# Tuning a minibinder against a Sciaridae peptidylprolyl isomerase

The target is a peptidylprolyl isomerase from Sciaridae, or possibly one domain of it, and the binder is an 83-residue miniprotein.

Target sequence: MKTVASICIVLAALSSIVNSQKLQITVEENIEDCQYRAQKGDTLYTYYTGTFENGEVFDSNVGKRPYTFRLGARQVIRGMEQGTLGMCEGEKRELIIPSELAYGENGAGDIIPPNTTLIFQVELVKIMRNDEL

Starting binder: QQRPGESEEEFVQRMLEEFQREEEQESEEERQMNKAYAEFLRRKKEEREREGGETEEEAREKYFQPPGYSAEFRKEYEASLQQ

Folding the sequences together gives this model.
Amino acid sequence: MKTVASICIVLAALSSIVNSQKLQITVEENIEDCQYRAQKGDTLYTYYTGTFENGEVFDSNVGKRPYTFRLGARQVIRGMEQGTLGMCEGEKRELIIPSELAYGENGAGDIIPPNTTLIFQVELVKIMRNDEL
Amino acid sequence: QQRPGESEEEFVQRMLEEFQREEEQESEEERQMNKAYAEFLRRKKEEREREGGETEEEAREKYFQPPGYSAEFRKEYEASLQQ
């Protein structure tokens, strides 16, 4: 009895710690009949709005040209790569990216402070897949 | 891939060790890249303040593109690794 209860308590505590330090993904617009899912090597065309935890927007390309990156090529922060993996065309996600998966203790310029959680609303509008990657 | 003469147990163990090394290396590489990026952005700001050519908005579009790393930085960083 005590041994089983102790194991469950430890597993629950580890899960809480991992969740508090990990990327949090919420699917906000699901695609029921998804035929293609983003994978490493794909070029992704996205719209995003990035906010701090207080709701302040630090960047957005909504209303402009799509932001394009190759998944797995280290062109974006790790949280964005992990958060867009497996997305369908048309899918929308909210990504809560802890600083360890963003710009970390250094931050980025005058806009992203050190040790800052970033929240992105992301829409994947197109996947371009190339066999020669 | 399994090497000639390597048992399945040896193969699995080698793969696990390789995975662990890759995770540690990727974490350190990301830390170094972020440090270099912060230094790059600081240097570009100091150059703007000294020389006065670009506005802050122009510099932001050129050097700071969240959620990413700007192409200008990536080119400079990759060249520095070849030294």
């Amino acid at each position: 009895m005590k041994t089983v209860a102790s194991i469950c308590i430890v597993l629950a505590a580890l899960s809480s710690i991992v969740n508090s330090q990990k990327l949090q993904i919420t699917v906000e617009e699901n695609i029921e009949d998804c035929q293609y899912r983003a994978q490493k090597g794909d070029t992704l065309y996205t719209y995003y709005t990035g906010t701090f935890e207080n709701g302040e927007v630090f960047d957005s390309n909504v209303g402009k040209r799509p932001y394009t990156f190759r998944l797995g090529a280290r062109q974006v922060i790790r949280g964005m790569e992990q958060g867009t993996l497996g997305m369908c065309e048309g899918e929308k996600r909210e990504l809560i990216i802890p600083s360890e998966l963003a710009y970390g203790e250094n931050g980025a310029g005058d806009i992203i402070p050190p040790n800052t959680t970033l929240i992105f609303q992301v829409e994947l509008v197109k996947i371009m897949r190339n066999d020669e990657l | 891939q399994q090497r000639p003469g390597e048992s399945e147990e040896e193969f699995v163990q080698r793969m696990l060790e390789e995975f662990q090394r890759e995770e540690e290396q990727e974490s350190e590489e990301e830390r170094q890249m972020n440090k270099a990026y912060a230094e790059f952005l600081r240097r570009k700001k100091e150059e703007r303040e000294r020389e006065g050519g670009e506005t802050e908005e122009e510099a932001r579009e050129k050097y700071f593109q969240p959620p990413g790393y700007s192409a200008e930085f990536r080119k400079e960083y990759e060249a520095s690794l070849q030294q």

The site centers on a pocket lined by target Y48, Y67, I77, M80 and F120, where binder P67 sits within the loop between helices 2 and 3. Binder helix 1 runs alongside, past target R74, R78 and the loop spanning A102 to I112.

Structures and binding changes alike come from a prediction model's assessment of each variant's interface, not from measurement. Every mutant is built on and compared with the reference, the best design so far. Mutations always refer to the binder.

## Mutant 1: Y37M and L41N

With these helix 1 mutations, the modelled interface deteriorates. In the reference, binder Y37 rests on target Y103 and binder L41 on target A108 and G109. The mutant cannot be placed reliably, so its contacts are unknown. Losing an aromatic ring or making a hydrophobic position polar could each weaken the packing.

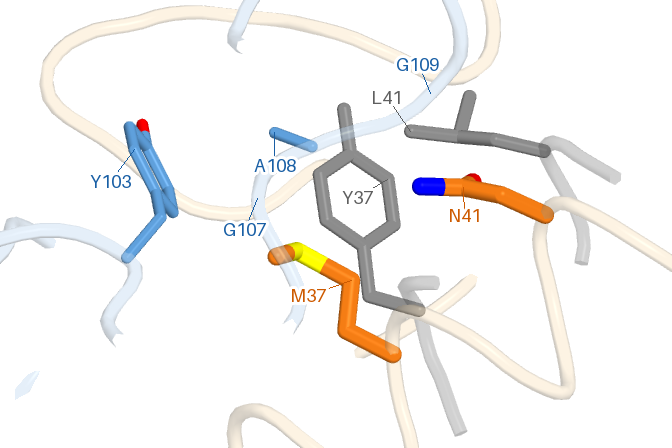
Y37M and L41N near target Y103, A108 and G109, with old side chains gray, new ones orange and target residues blue. In every panel, a dashed line is a polar contact in that particular model; the text counts only contacts that most of the models share.

## Mutant 2: A38Q, Y69V and R74S

Predicted affinity is much lower. Binder A38 in helix 1 normally touches target N106, and binder R74 in helix 3 touches target Q75. Binder Y69, in the loop, covers target V76, I77 and Y103 while hydrogen bonding to Q75 backbone to backbone. No dependable pose emerges. Valine probably cannot span the tyrosine's surface, though any of the mutations could contribute.

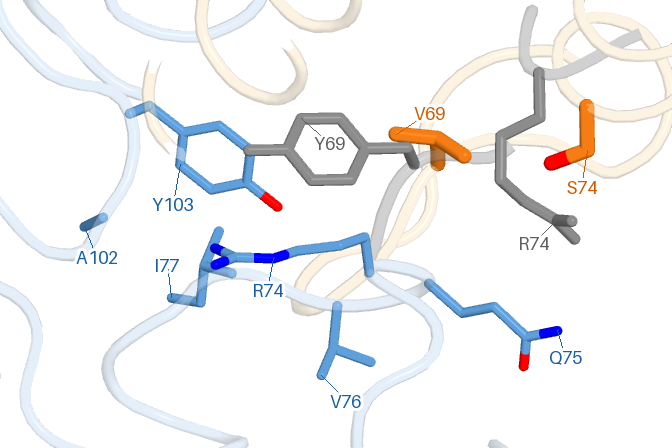
Y69V and R74S beside target Q75, V76, I77 and Y103.

## Mutant 3: N34S, K35N and P67I

The calculation disfavors this combination. On helix 1, binder N34 hydrogen bonds to the backbone of target A102 and leans on Y103, while binder K35 only grazes target N106. Binder P67 occupies the pocket. Serine may be too short for the hydrogen bond, or branched isoleucine may fit the pocket poorly, but the mutant's placement is too uncertain to tell.

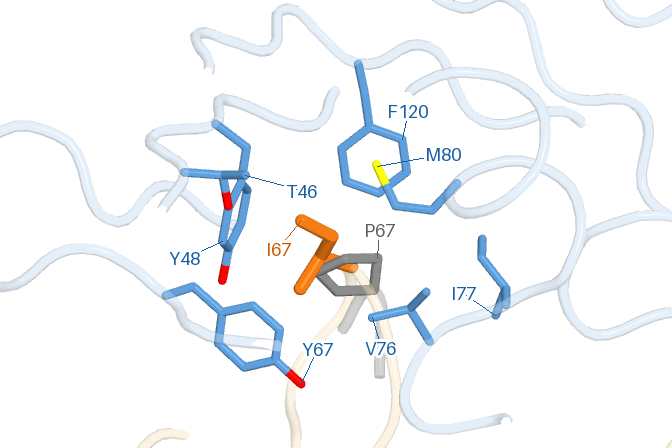
P67I among target Y48, Y67, I77, M80 and F120.

## Mutant 4: E29L and P67G

Predicted affinity is essentially unchanged, and the reference stays. Leucine gives up the helix 1 salt bridge from binder E29 to target R74, but binder E26 picks up that arginine. Glycine loses proline's pocket packing, yet keeps the backbone hydrogen bond to target I77 and adds one to Y103. Binder Q65 also replaces P66 in hydrogen bonding to target Y48. These rearrangements plausibly offset the losses.

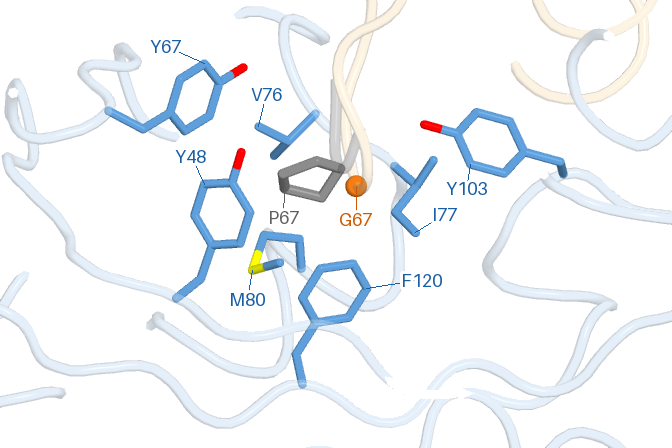
P67G with target Y48, I77, M80, Y103 and F120.

## Mutant 5: Y37D

This single mutation is strongly disfavored by the calculation, which no longer settles on a binding pose. Binder Y37 had packed against target Y103, and aspartate offers a short, charged group in place of that broad ring. The result suggests the aromatic packing matters, consistent with mutant 1, although an unwelcome charge may add to the cost.

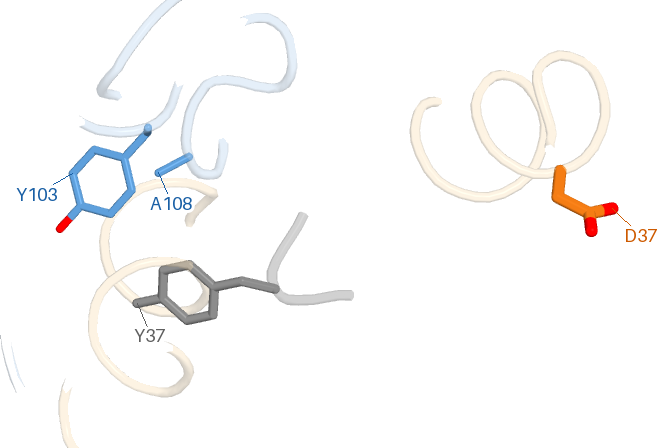
Y37D near target Y103 and A108, with the variant laid onto the reference pose.

## Mutant 6: E8D and F11Q

The modelled interface improves, making this the new reference. Neither position, early in helix 1, had a consistent target contact. Now binder D8 forms a salt bridge with target R37, which Q11 just brushes. Further along, binder V12 packs against target R37, and binder M15 against target Q39 and L85. The gain seems to come from engaging more of the helix, though the two mutations cannot be separated.

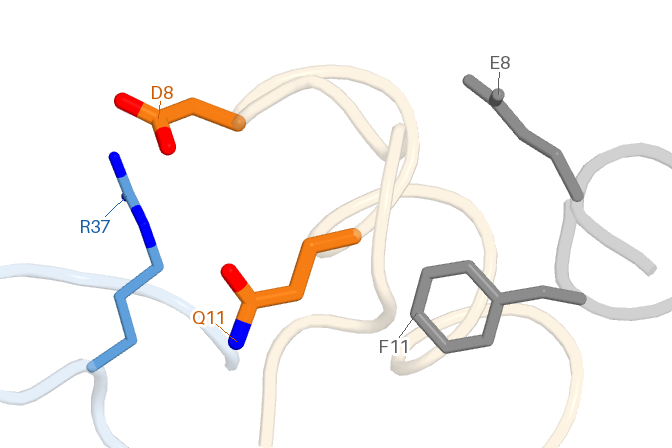
E8D and F11Q near target R37, with the old binder laid onto the new pose.

## Mutant 7: R60S and P67L

Here predicted affinity falls sharply, and the model offers no trustworthy pose. Binder R60, in helix 2, had paired with target D59, hydrogen bonded to the F58 backbone and touched I111. Serine has neither the reach nor the charge for that. Leucine also replaces the compact proline in the pocket, so either change could be responsible.

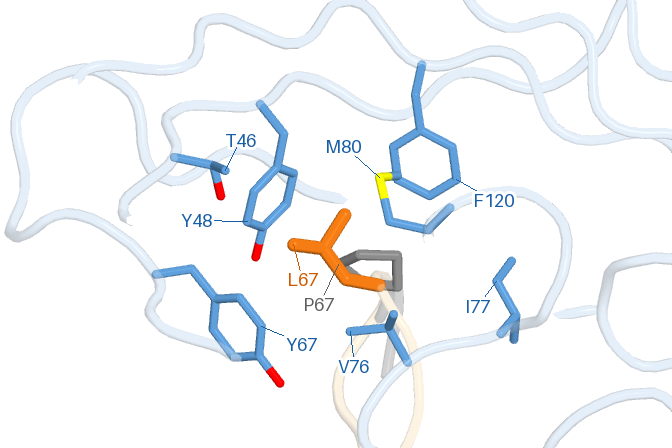
P67L among target Y48, Y67, I77, M80 and F120.

## Mutant 8: K35Y

The calculation is indifferent, so K35 stays. Lysine and tyrosine alike make only glancing contact with target N106. This helix 1 position appears too peripheral for either a charge or a ring to count for much.

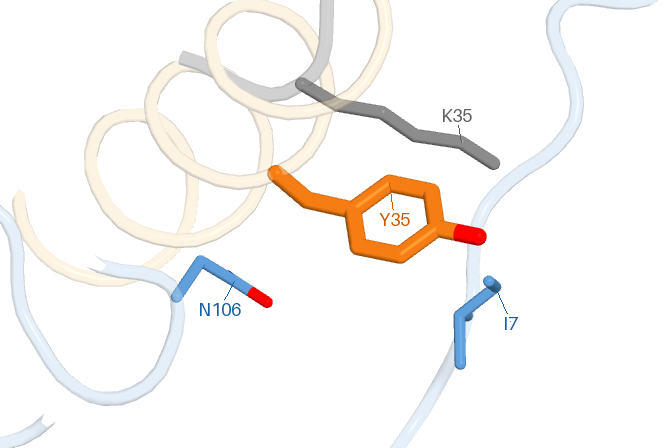
K35Y near target N106.

## Mutant 9: G68F and Y69V

The modelled interface deteriorates badly. Binder F68 keeps glycine's backbone hydrogen bond to target Y103 and adds packing on target Y67 and V76. Binder V69 retains the backbone bond to target Q75 but loses the tyrosine's packing on Q75, V76, I77 and Y103. That loss may outweigh the new contacts, or the loop may need glycine's conformational freedom.

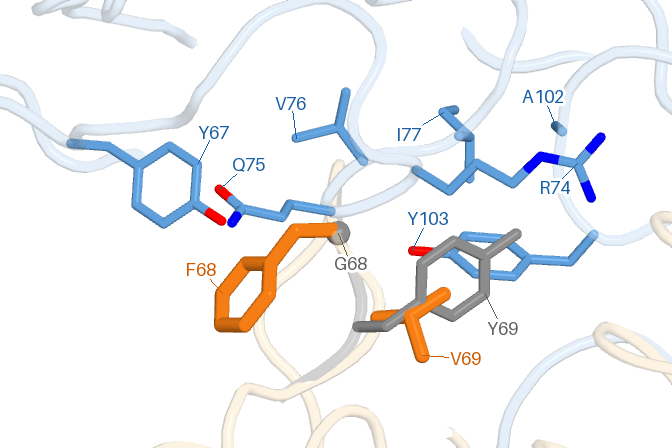
G68F and Y69V with target Y67, Q75, V76, I77 and Y103.

## Mutant 10: F19H, E23Q and E30D

Predicted affinity is higher, and all three helix 1 mutations enter the reference. Binder H19 gives up phenylalanine's packing on target K40 and G72 but hydrogen bonds to E81. Binder E23 had paired with target R78 while sitting near the like-charged E81; neutral Q23 hydrogen bonds to both E81 and Q82. Binder D30 keeps the salt bridge to target R78 and adds one to target R74. Relieving the repulsion is an attractive explanation, but no variant isolates it.

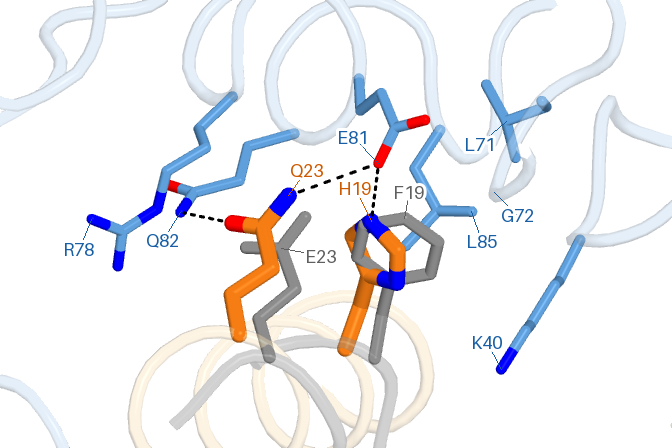
F19H and E23Q with target K40, R78, E81, Q82 and L85.

## Mutant 11: G68M and R74Q

This pair is heavily disfavored by the calculation. Binder M68 packs against target Y67 and V76 with its backbone bond to Y103 intact, and binder Q74 still touches target Q75. On helix 1, however, binder V12 leaves target G86, M15 leaves target Q39, and H19 loses its hydrogen bond to target E81. Bulk at position 68 may disturb how the binder sits, but the lost arginine is also a suspect.

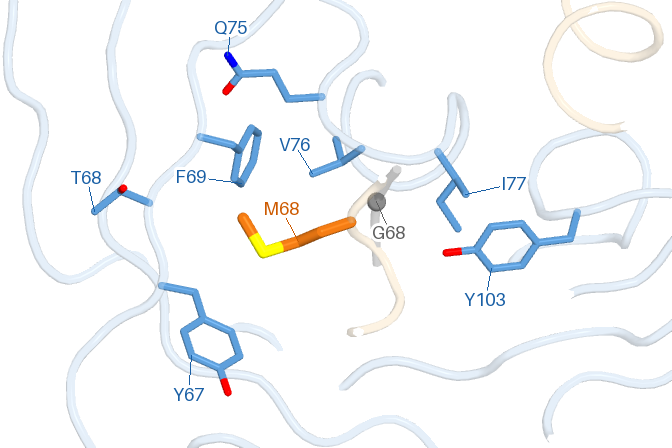
G68M near target Y67, V76 and Y103.

## Mutant 12: E22F and P67Q

Predicted affinity drops steeply. Phenylalanine removes the helix 1 salt bridge from binder E22 to target K40 and finds no lasting partner. Binder Q67 retains most pocket contacts but stops packing on target I77, and it brings a polar amide into hydrophobic surroundings, which is probably costly. The pose also shifts, with binder V12 and M15 losing contacts.

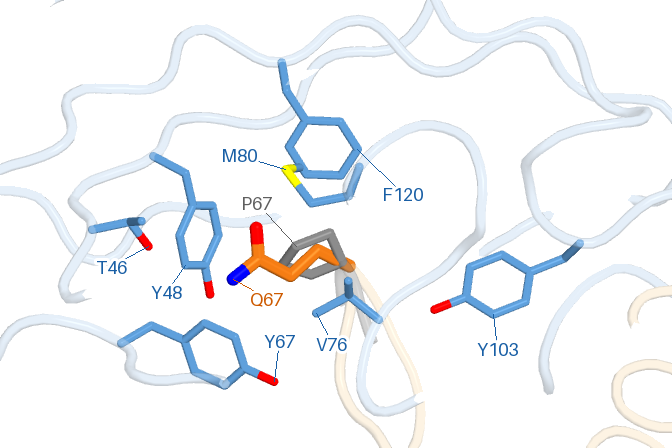
P67Q among target Y48, Y67, M80 and F120.

## Mutant 13: Q13E and F64Y

The modelled interface deteriorates with this pair. Binder position 13, in helix 1, has no regular target contact before or after. In the loop, binder Y64 keeps phenylalanine's packing on target A108 and I111 but loses I112, and some helix 1 contacts disappear too. The added hydroxyl may suit this nonpolar patch poorly, although an indirect effect of Q13E remains possible.

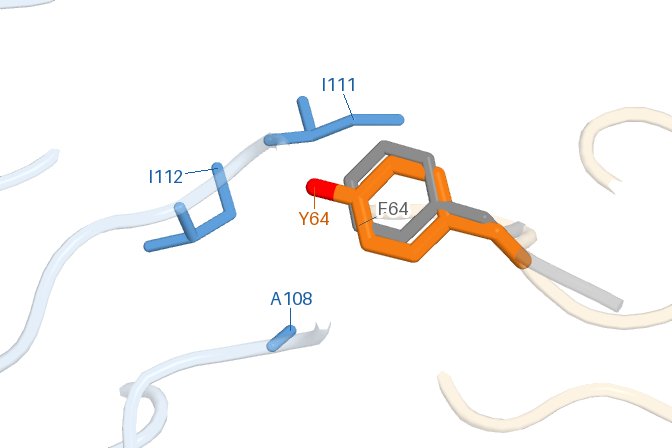
F64Y against target A108, I111 and I112.

## Mutant 14: D30A

The calculation favors this mutation, and it joins the reference. Alanine gives up the salt bridges to target R74 and R78 but still packs on R78. Elsewhere, binder H19 reaches target K40 and binder N34 hydrogen bonds to the backbone of target Y103. Exposed salt bridges often contribute little, and alanine suits a helix better than aspartate does, which may explain the gain.

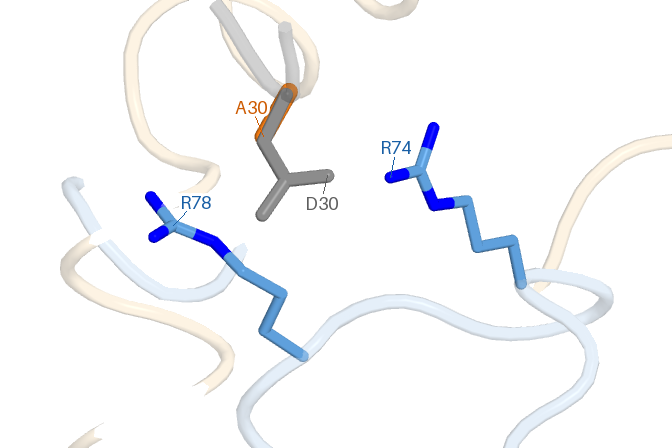
D30A beside target R74 and R78.

## Mutant 15: H19F and A30V

The modelled interface improves, and both mutations are carried forward. Restoring binder F19 trades the hydrogen bond to target E81 for broader packing that again includes G72. Binder V30 stays against target R78. Nearby, binder S27 hydrogen bonds to R78, and binder E26 and M33 pack on target R74. Closer nonpolar packing along helix 1 is a plausible cause, with neither mutation tested alone.

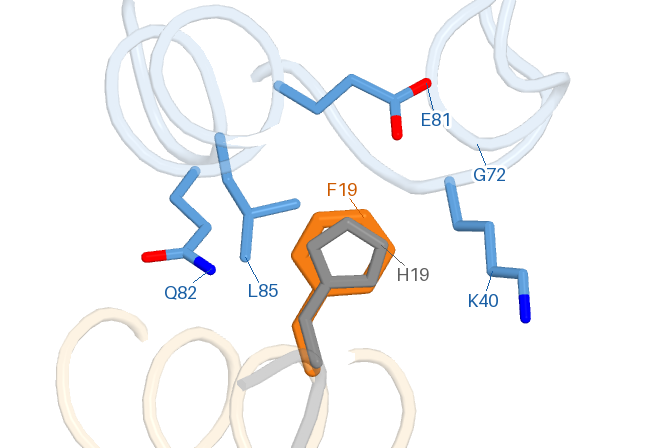
H19F with target K40, G72, E81, Q82 and L85.

## Mutant 16: R74D

Predicted affinity is lower. Binder R74 had rested on target Q75, and the shorter aspartate makes no persistent contact. Binder E26 and M33 also stop packing on the target's own R74, and binder S27 loses its bond to target R78. A regained salt bridge from binder D8 to target R37 apparently does not compensate. Both length and charge may matter here.

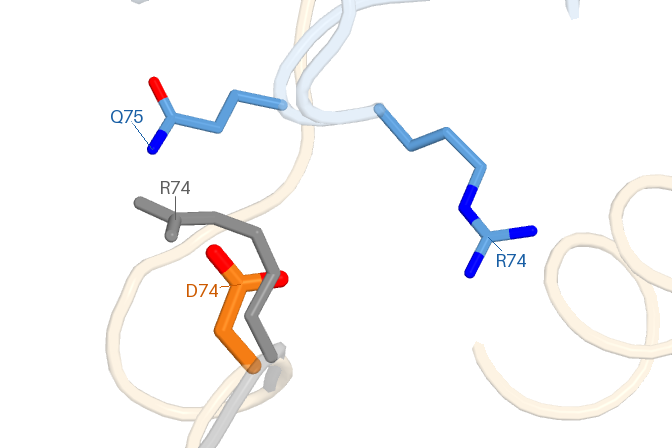
Binder R74D near target R74 and Q75.

## Mutant 17: L16A and P66A

The calculation disfavors this mutant by a wide margin. Alanine removes the packing of binder L16 on target Q82 and L85, and binder V12, M15 and F19 lose contacts along the same helix. In the loop, binder A66 keeps the backbone bond to target Y48 and adds one to D59, but packs on F58 and F120 instead of F58, D59 and Y103. Lost helix packing and a more flexible loop could both contribute.

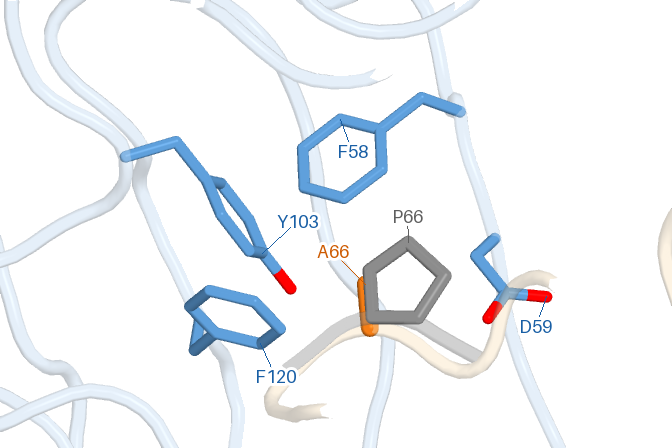
P66A with target F58, D59, Y103 and F120.

## What the target wants from a binder

The best design is mutant 15, which carries E8D, F11Q, E23Q and E30V relative to the start. Its predicted interface is confident and much improved.

Final binder: QQRPGESDEEQVQRMLEEFQREQEQESEEVRQMNKAYAEFLRRKKEEREREGGETEEEAREKYFQPPGYSAEFRKEYEASLQQ

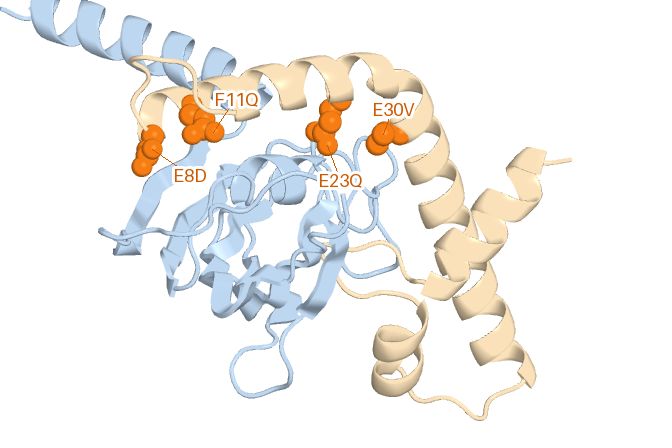
The final complex, with the target pale blue, the binder pale orange and side chains that differ from the start as orange spheres.

At the pocket, the predictions favor keeping the binder's loop intact: F64 on the nonpolar patch at target I111 and I112, compact P66 and P67, unencumbered G68 and aromatic Y69. Glycine at 67 is tolerated in one combination, whereas every mutant with a larger residue at 67 or 68 fares worse, always alongside other mutations.

Around the pocket, single mutations support aromatic binder Y37 against target Y103 and long binder R74 against target Q75, with aspartate disfavored at both. Binder N34, L41 and R60 look worth keeping on less direct evidence, while position 35 accepts either lysine or tyrosine.

Along helix 1, the calculation favors hydrophobic binder V12, M15, L16 and F19 across the surface from target R37 to L85, with E22 paired to target K40. It also favors neutral, hydrogen-bonding binder Q23 beside target E81 and Q82, and a small nonpolar residue at binder position 30 against target R78. Avoid assuming that every target arginine needs an acidic partner, since predicted affinity rises when the aspartate at 30 is removed.